# Tuning a nanobody against acylphosphatase

The target was acylphosphatase from *Methanoregula* sp.

Target sequence: MMRATLVATGKVQGVGYRQFVSVCAHNHGLHGTVQNMPDGSVQIIAEGSLAALDEFARLVWAHGEPEILVDGMQITQGEATGEFKGFWVKW

Starting nanobody, numbered sequentially along the chain: QVQLVESGGGLVQAGGSLRLACIASGRTDIVFENAWFRQAPGKEREFVAAIGLFGANTYYGESVKGRFTISRDNAKNTVYLQMNRLKPEDTAVYFCAARRPSSRNPYLPDQYAFWGQGTQVTVSS

In silico complex, binder last:
């Protein structure tokens, strides 16, 4: 089990992106959070298997979502803590 | 921000195997997408294989599919290329490459910002 911290940039706030991310995480059994950041980016913390994280990282580019435009992504890795019991949208 | 160094090249007889390694240093907490390309004298760089950020998604060039396997060990900051059933046509300099996460297909060299120096693979008949 691993933790990925993803920072998405683009038209990602106020367009349904956090909800989109939450659905993707749930469908892949990932735990963590998604949160709007003051600089306009969205931070995602996801813990799970390597295969689930690989697929999730592809899906959160949100291809096919007309209101969402992800134009950049930075991903860092770390040890999973197991602190999350679900996947939550943070305000 | 990341430096890549290839190793494992050499001379091998046709039908043989080699395992290449690409070791990353620098900002290794940042996760990159990785690929191998190769270049024979007088030819353009050819896509060989690519691997997703955490090692589950893999992509192969048609000429190597079924013979080569790309893998990664993120704890060791290393990407591997296992080359089996080598042919003289596999003779080339093999380069490892890295890019930040991207929505673009992994097949073109211009998608990659970070490159190793290359390692020679020579397959004799």
């Amino acid at each position: 089990m691993m933790r990925a911290t993803l920072v998405a940039t683009g038209k990602v706030q106020g367009v349904g992106y956090r909800q989109f991310v939450s659905v993707c995480a749930h469908n892949h059994g990932l735990h963590g959070t998604v949160q709007n950041m003051p600089d306009g980016s969205v931070q995602i913390i996801a813990e799970g298997s390597l295969a689930a994280l690989d697929e999730f990282a592809r899906l959160v580019w949100a291809h096919g979502e007309p209101e969402i435009l992800v134009d950049g992504m930075q991903i860092t890795q770390g040890e999973a803590t197991g602190e999350f019991k679900g996947f939550w949208v943070k305000w | 921000q990341v430096q890549l160094v290839e190793s494992g090249g050499g001379l091998v007889q046709a039908g043989g195997s080699l395992r290449l390694a690409c070791i990353a240093s620098g900002r290794t907490d940042i996760v990159f997408e990785n690929a191998w390309f190769r270049q024979a004298p007088g030819k353009e760089r050819e896509f060989v294989a690519a691997i997703g950020l955490f090692g589950a998604n893999t992509y192969y060039g048609e000429s190597v599919k079924g013979r080569f396997t790309i893998s990664r060990d993120n704890a060791k900051n290393t990407v591997y290329l296992q080359m089996n059933r080598l042919k003289p046509e596999d003779t080339a300099v093999y380069f490892c490459a890295a890019r930040r996460p991207s929505s673009r297909n992994p097949y073109l060299p211009d998608q990659y910002a970070f490159w190793g120096q290359g390692t020679q693979v020579t397959v004799s008949s």

All structures and binding effects described here were computed, and none was measured in an experiment.

## Trial 1

The first changes were I30T and V31T in the binder's CDR1 and F54L in CDR2. I30 grazed target Q74 to T76, while V31 paired backbones with target I75. F54 lay against target M2, A4, L50, L53 and D54.

Together they gave a predicted gain, and this design became the template for further changes. The pose shifted: T30 met target W61 and hydrogen-bonded to the M73 backbone, while T31 bonded to the backbones of target M73 and I75. L54 settled against target L53, D54, I75 and Q77. The new hydroxyls may have helped, but no change was tested alone.

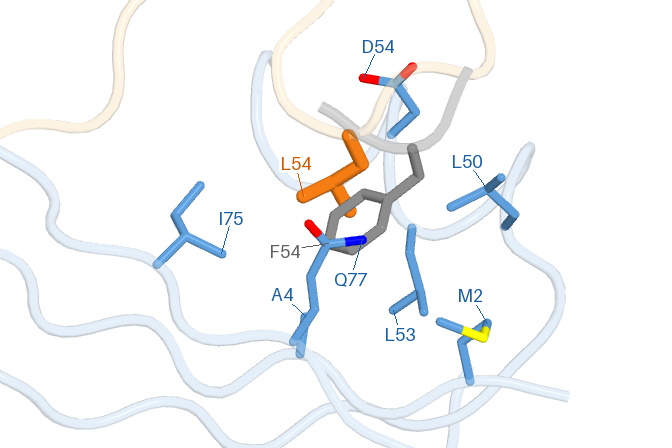
F54L, with the old side chain gray, the new one orange, and target residues including L53, D54 and I75 blue. These views use one predicted model apiece and draw its polar contacts as dashes; only those that persist from model to model count as bonds in the text.

## Trial 2

T31K replaced the threonine that rested on target I75 and bonded to its backbone.

The result was a predicted loss. Lysine kept the packing but not that bond, and binder T30 lost its bond to target M73. A long, charged side chain probably could not replace a hydroxyl held close to the strand.

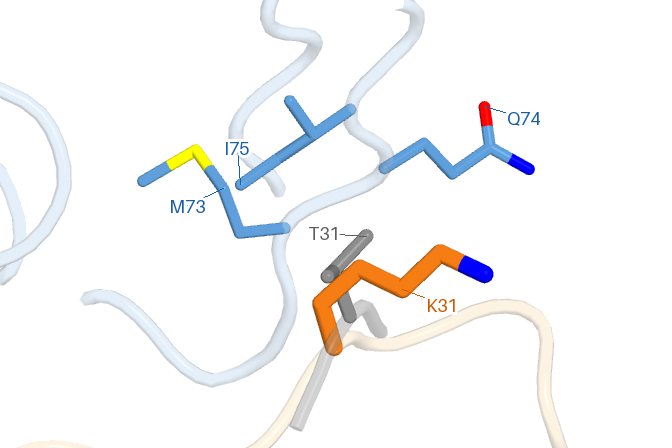
T31K beside target M73, Q74 and I75.

## Trial 3

D29Y, L54A and G55S came together. D29 skimmed the target strand around Q74, L54 sat between target helix and strand, and the G55 backbone bonded to target D54.

A large predicted loss followed. The binder could not be placed reliably, so its contacts offer no explanation, though alanine may have left leucine's space unfilled.

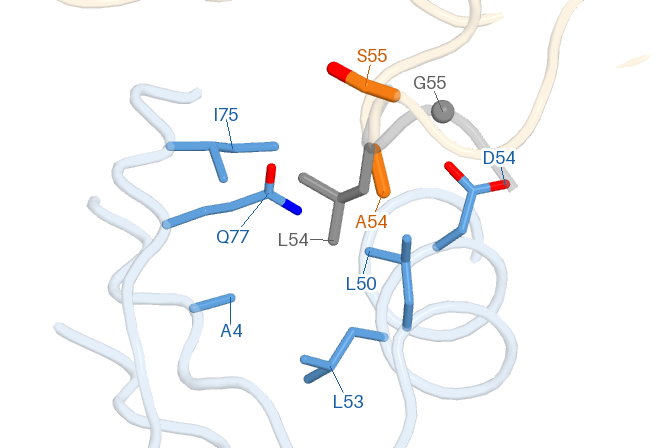
L54A and G55S with target L53, D54, I75 and Q77.

## Trial 4

P106L altered a CDR3 proline that had no lasting contact with the target.

Predicted binding was essentially unchanged, and the template stayed. Leucine found no stable partner either, suggesting that this position lies outside the interface.

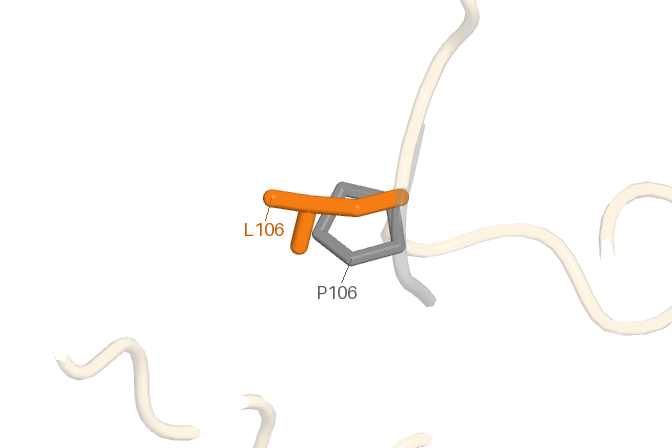
P106L, with no target residue near enough to draw.

## Trial 5

This trial combined T31V, L54W and G55R. T31 and L54 both leaned on target I75, and the G55 backbone bonded to target D54.

The predicted loss was large. In a different pose, V31 and W54 had no steady partners, while R55 formed a salt bridge with target D54 and reached L50 and Q77. Added CDR2 bulk, the missing hydroxyl or both may have dislodged the binder.

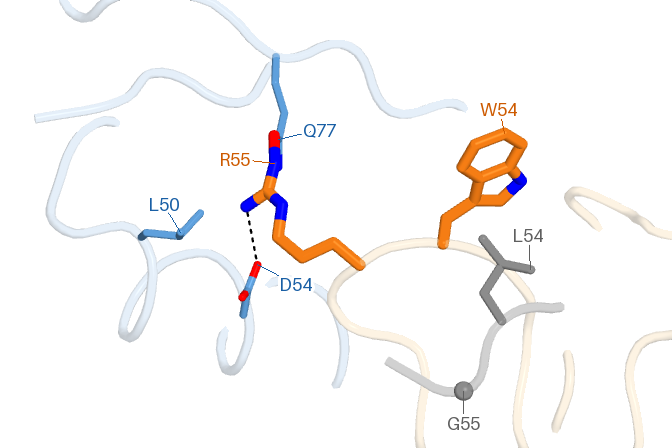
L54W and G55R near target L50, D54 and Q77, with the old binder laid onto the new pose.

## Trial 6

Next came D29Y, G55A and S102T. D29 lightly touched target Q74, while the G55 and S102 backbones bonded to target D54 and R58, respectively.

The combination produced a predicted loss. Y29 packed against target Q74, but those backbone bonds disappeared, and binder L54 left target I75. The new contacts apparently did not make up for the lost ones.

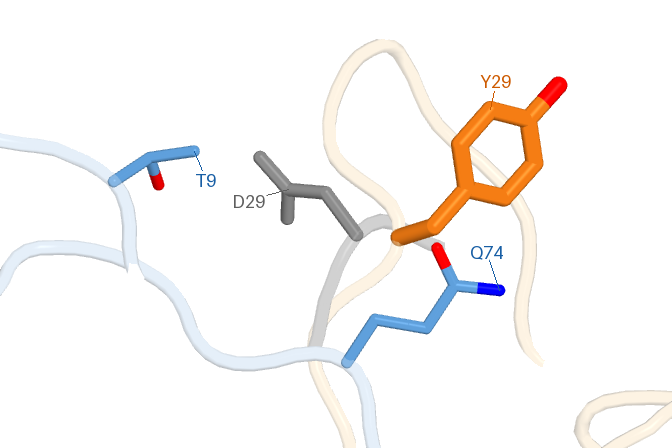
D29Y with target T9 and Q74.

## Trial 7

G52S added a side chain to a CDR2 glycine that only brushed target D54.

This brought a predicted gain and became the template. S52 hydrogen-bonded to target D54, although the binder's G55 and N57 backbones let go of it and binder L53 left target I75. A well-placed hydroxyl on the carboxylate seems to have outweighed those contacts.

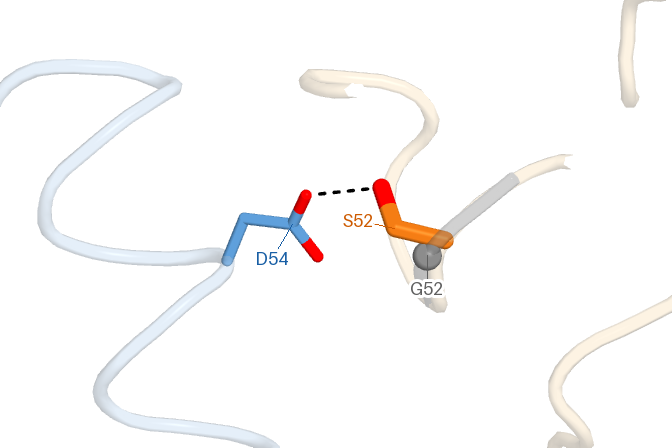
G52S beside target D54.

## Trial 8

T31S removed a methyl group from the threonine bonded to the backbones of target M73 and I75.

It led to a predicted loss. Despite keeping a hydroxyl, serine lost the bond to I75, and binder D29 and T30 lost their bonds to the same strand. Threonine's branch probably helps aim its hydroxyl.

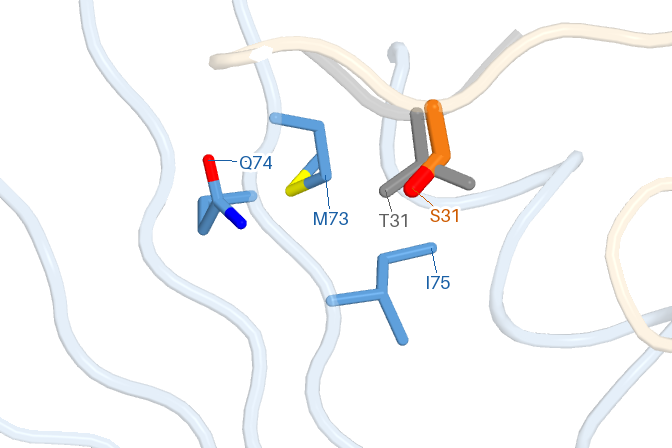
T31S with target M73, Q74 and I75.

## Trial 9

T31I and N34M accompanied the reversion S52G. T31 bonded to the target strand and S52 to target D54, while N34 had no regular partner.

The outcome was a large predicted loss. I31 still packed against target I75 but lost the hydrogen bond, G52 barely reached target D54, and M34 stayed unengaged. Removing hydroxyls from both loops likely compounded the cost.

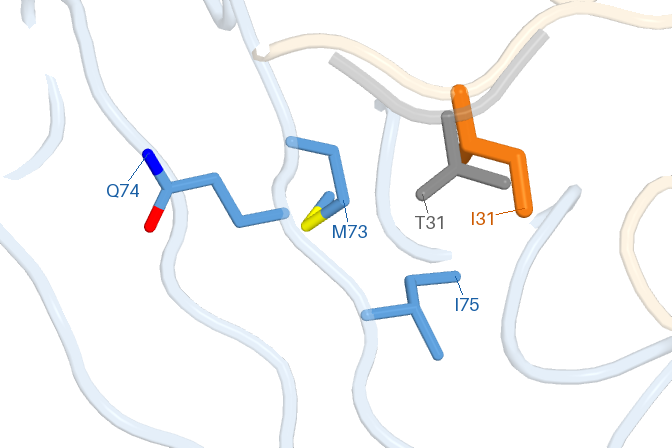
T31I alongside target M73, Q74 and I75.

## Trial 10

The changes were D29T, L53P and N57K. In this template, D29 paired backbones with target Q74. Binder L53 covered target A57 and R58 and bonded through its backbone to D54, which binder N57 grazed.

This set caused a large predicted loss. All three new residues made only glancing contact. Proline lacks a backbone NH and restricts loop shape, making it a plausible but unproven cause.

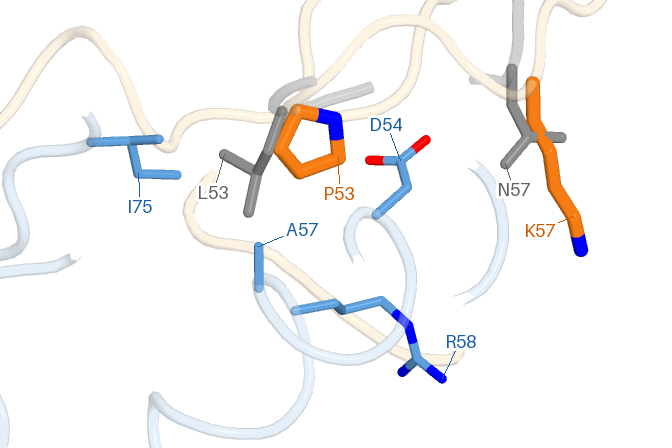
L53P and N57K with target D54, A57, R58 and I75.

## Trial 11

F32Y and N34R in CDR1 joined Q111S in CDR3. None of the old residues touched the target consistently.

A predicted gain made this the new template. The replacements had no steady contacts either. Elsewhere, the binder's S102 backbone gained a bond to target R58, and its A56 backbone lost one to target D54. These contacts do not clearly explain the gain.

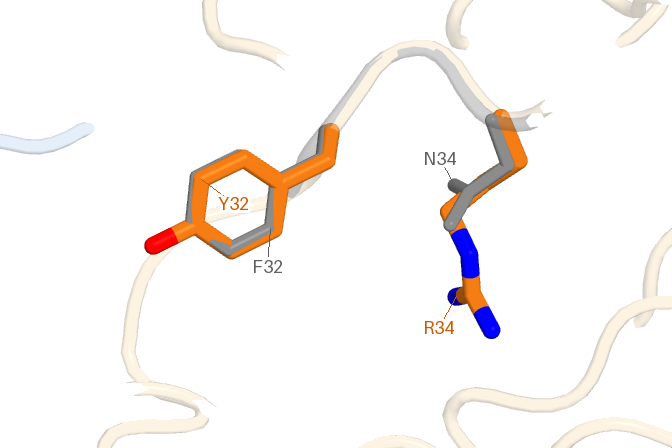
F32Y and N34R, with no target residue close enough to show.

## Trial 12

L54Y was combined with P101D and S103H. L54 nestled against target L53 and I75, P101 lay on target W61, and S103 skimmed target R58.

The variant took a large predicted loss. No dependable pose emerged, so crowding by tyrosine or a charge against tryptophan can only be guesses.

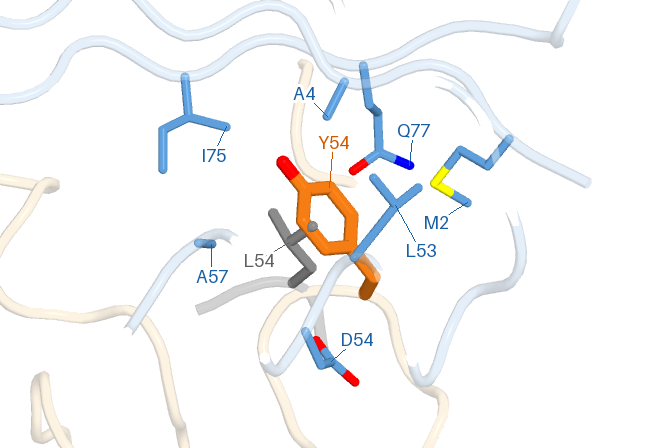
L54Y among target residues including L53, D54, I75 and Q77.

## Trial 13

P101L alone replaced the CDR3 proline resting on target W61.

The predicted loss was large, and the binder's placement became uncertain. Since leucine is also hydrophobic, proline's compact ring or its restraint on the loop was probably what mattered.

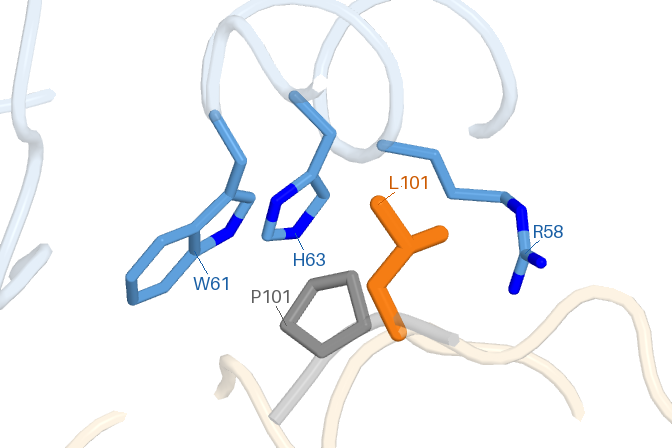
P101L near target R58, W61 and H63.

## Trial 14

This trial made T31V, L53N and S103Q. T31 bonded to the target strand, binder L53 covered target A57 and R58, and S103 brushed R58.

They added up to a large predicted loss. V31 kept its packing on target I75 without the hydrogen bonds, N53 and Q103 made only faint contact, and binder E33 lost its salt bridge to target R58. The hold on both strand and helix appears to have loosened.

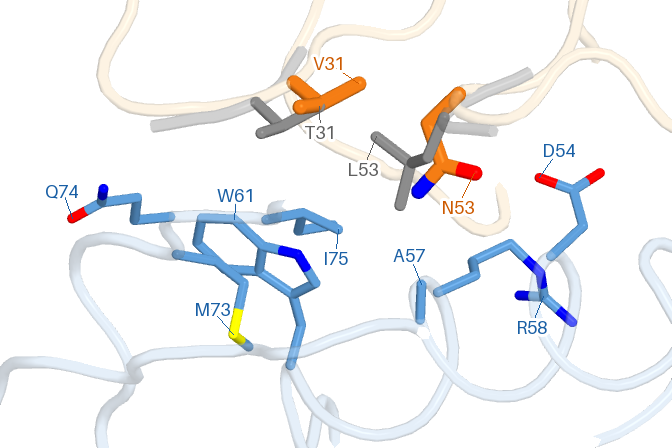
L53N and T31V with target residues including A57, R58, M73 and I75.

## Trial 15

D29Y, L54Y and S102G replaced residues whose backbones bonded to target Q74, D54 and R58, respectively.

A large predicted loss resulted, with no trustworthy pose to inspect. Tyrosine may fit poorly at binder position 54, but the other changes could also be responsible.

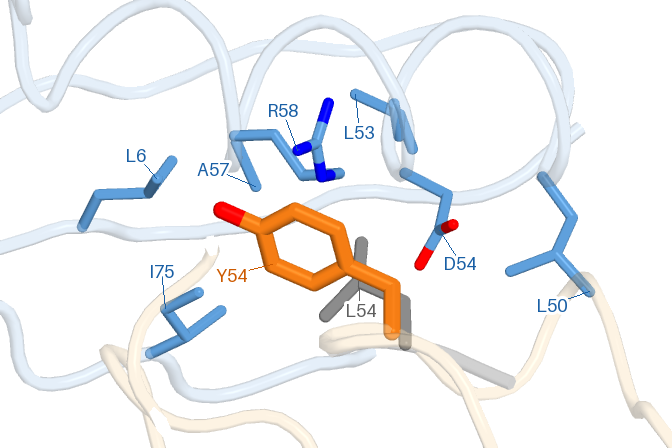
L54Y near target L53, D54 and I75, with the variant laid onto the template's pose.

## Trial 16

L53V shortened the binder leucine lying across target A57 and R58.

That one change gave a large predicted loss. Valine kept the backbone bond to target D54 but lost the packing, and binder T30 and T31 lost bonds to the strand. Leucine's reach across the helix may also steady CDR1.

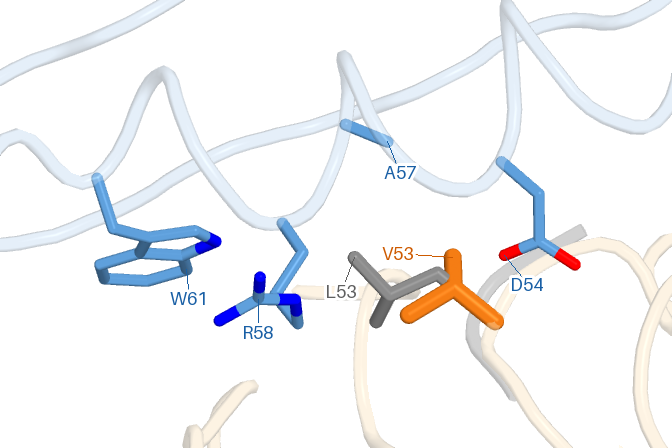
L53V with target D54, A57, R58 and W61.

## Trial 17

S52R, L53F and S103T were tried together. S52 bonded to target D54, binder L53 rested on target A57 and R58, and S103 grazed R58.

The result was a large predicted loss. R52 traded its bond with target D54 for a salt bridge with E55, close to the positive charge of R58. F53 spread onto target W61 and I75, T103 had no stable contact, and binder E33 lost its salt bridge. Repulsion and crowding may have outweighed the extra packing.

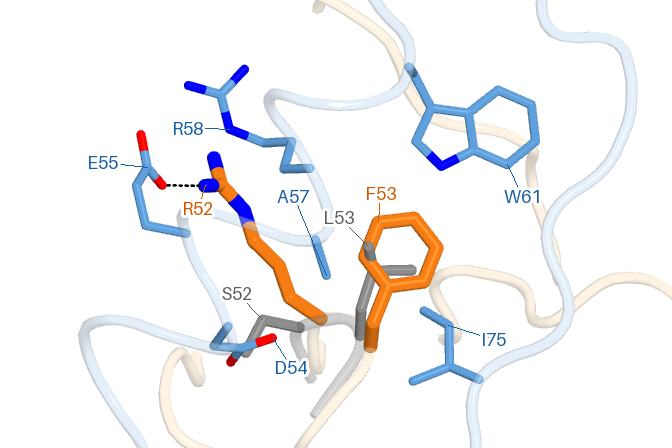
L53F and S52R with target residues including D54, E55, R58 and W61.

## What this target wants

The best design came from trial 11, a large predicted gain over the start. It carried I30T, V31T, F32Y, N34R, G52S, F54L and Q111S.

Final sequence: QVQLVESGGGLVQAGGSLRLACIASGRTDTTYERAWFRQAPGKEREFVAAISLLGANTYYGESVKGRFTISRDNAKNTVYLQMNRLKPEDTAVYFCAARRPSSRNPYLPDSYAFWGQGTQVTVSS

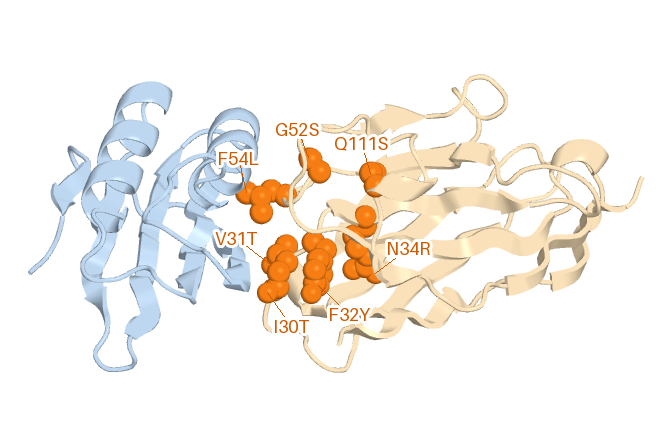
The final complex, with the target pale blue, the binder pale orange and the changed side chains as orange spheres.

Along the target's M73 to I75 strand, the predictions favor hydrogen bonds from binder D29, T30 and T31. Position 31 appears to need both threonine's hydroxyl and its branch.

On the helix, they favor a small hydroxyl at binder position 52 for target D54, and leucine at 53 to cover target A57 and R58. Binder L54 spans helix and strand, though it was never changed alone. Binder E33 pairs with the charge of target R58, while binder T30, R100 and P101 gather around target W61, with proline preferred at 101.

The predictions argue against replacing the binder's T31 or P101, shortening its L53 or, less certainly, adding bulk to CDR2. New salt bridges and aromatic contacts did not rescue designs that gave up these close-fitting interactions.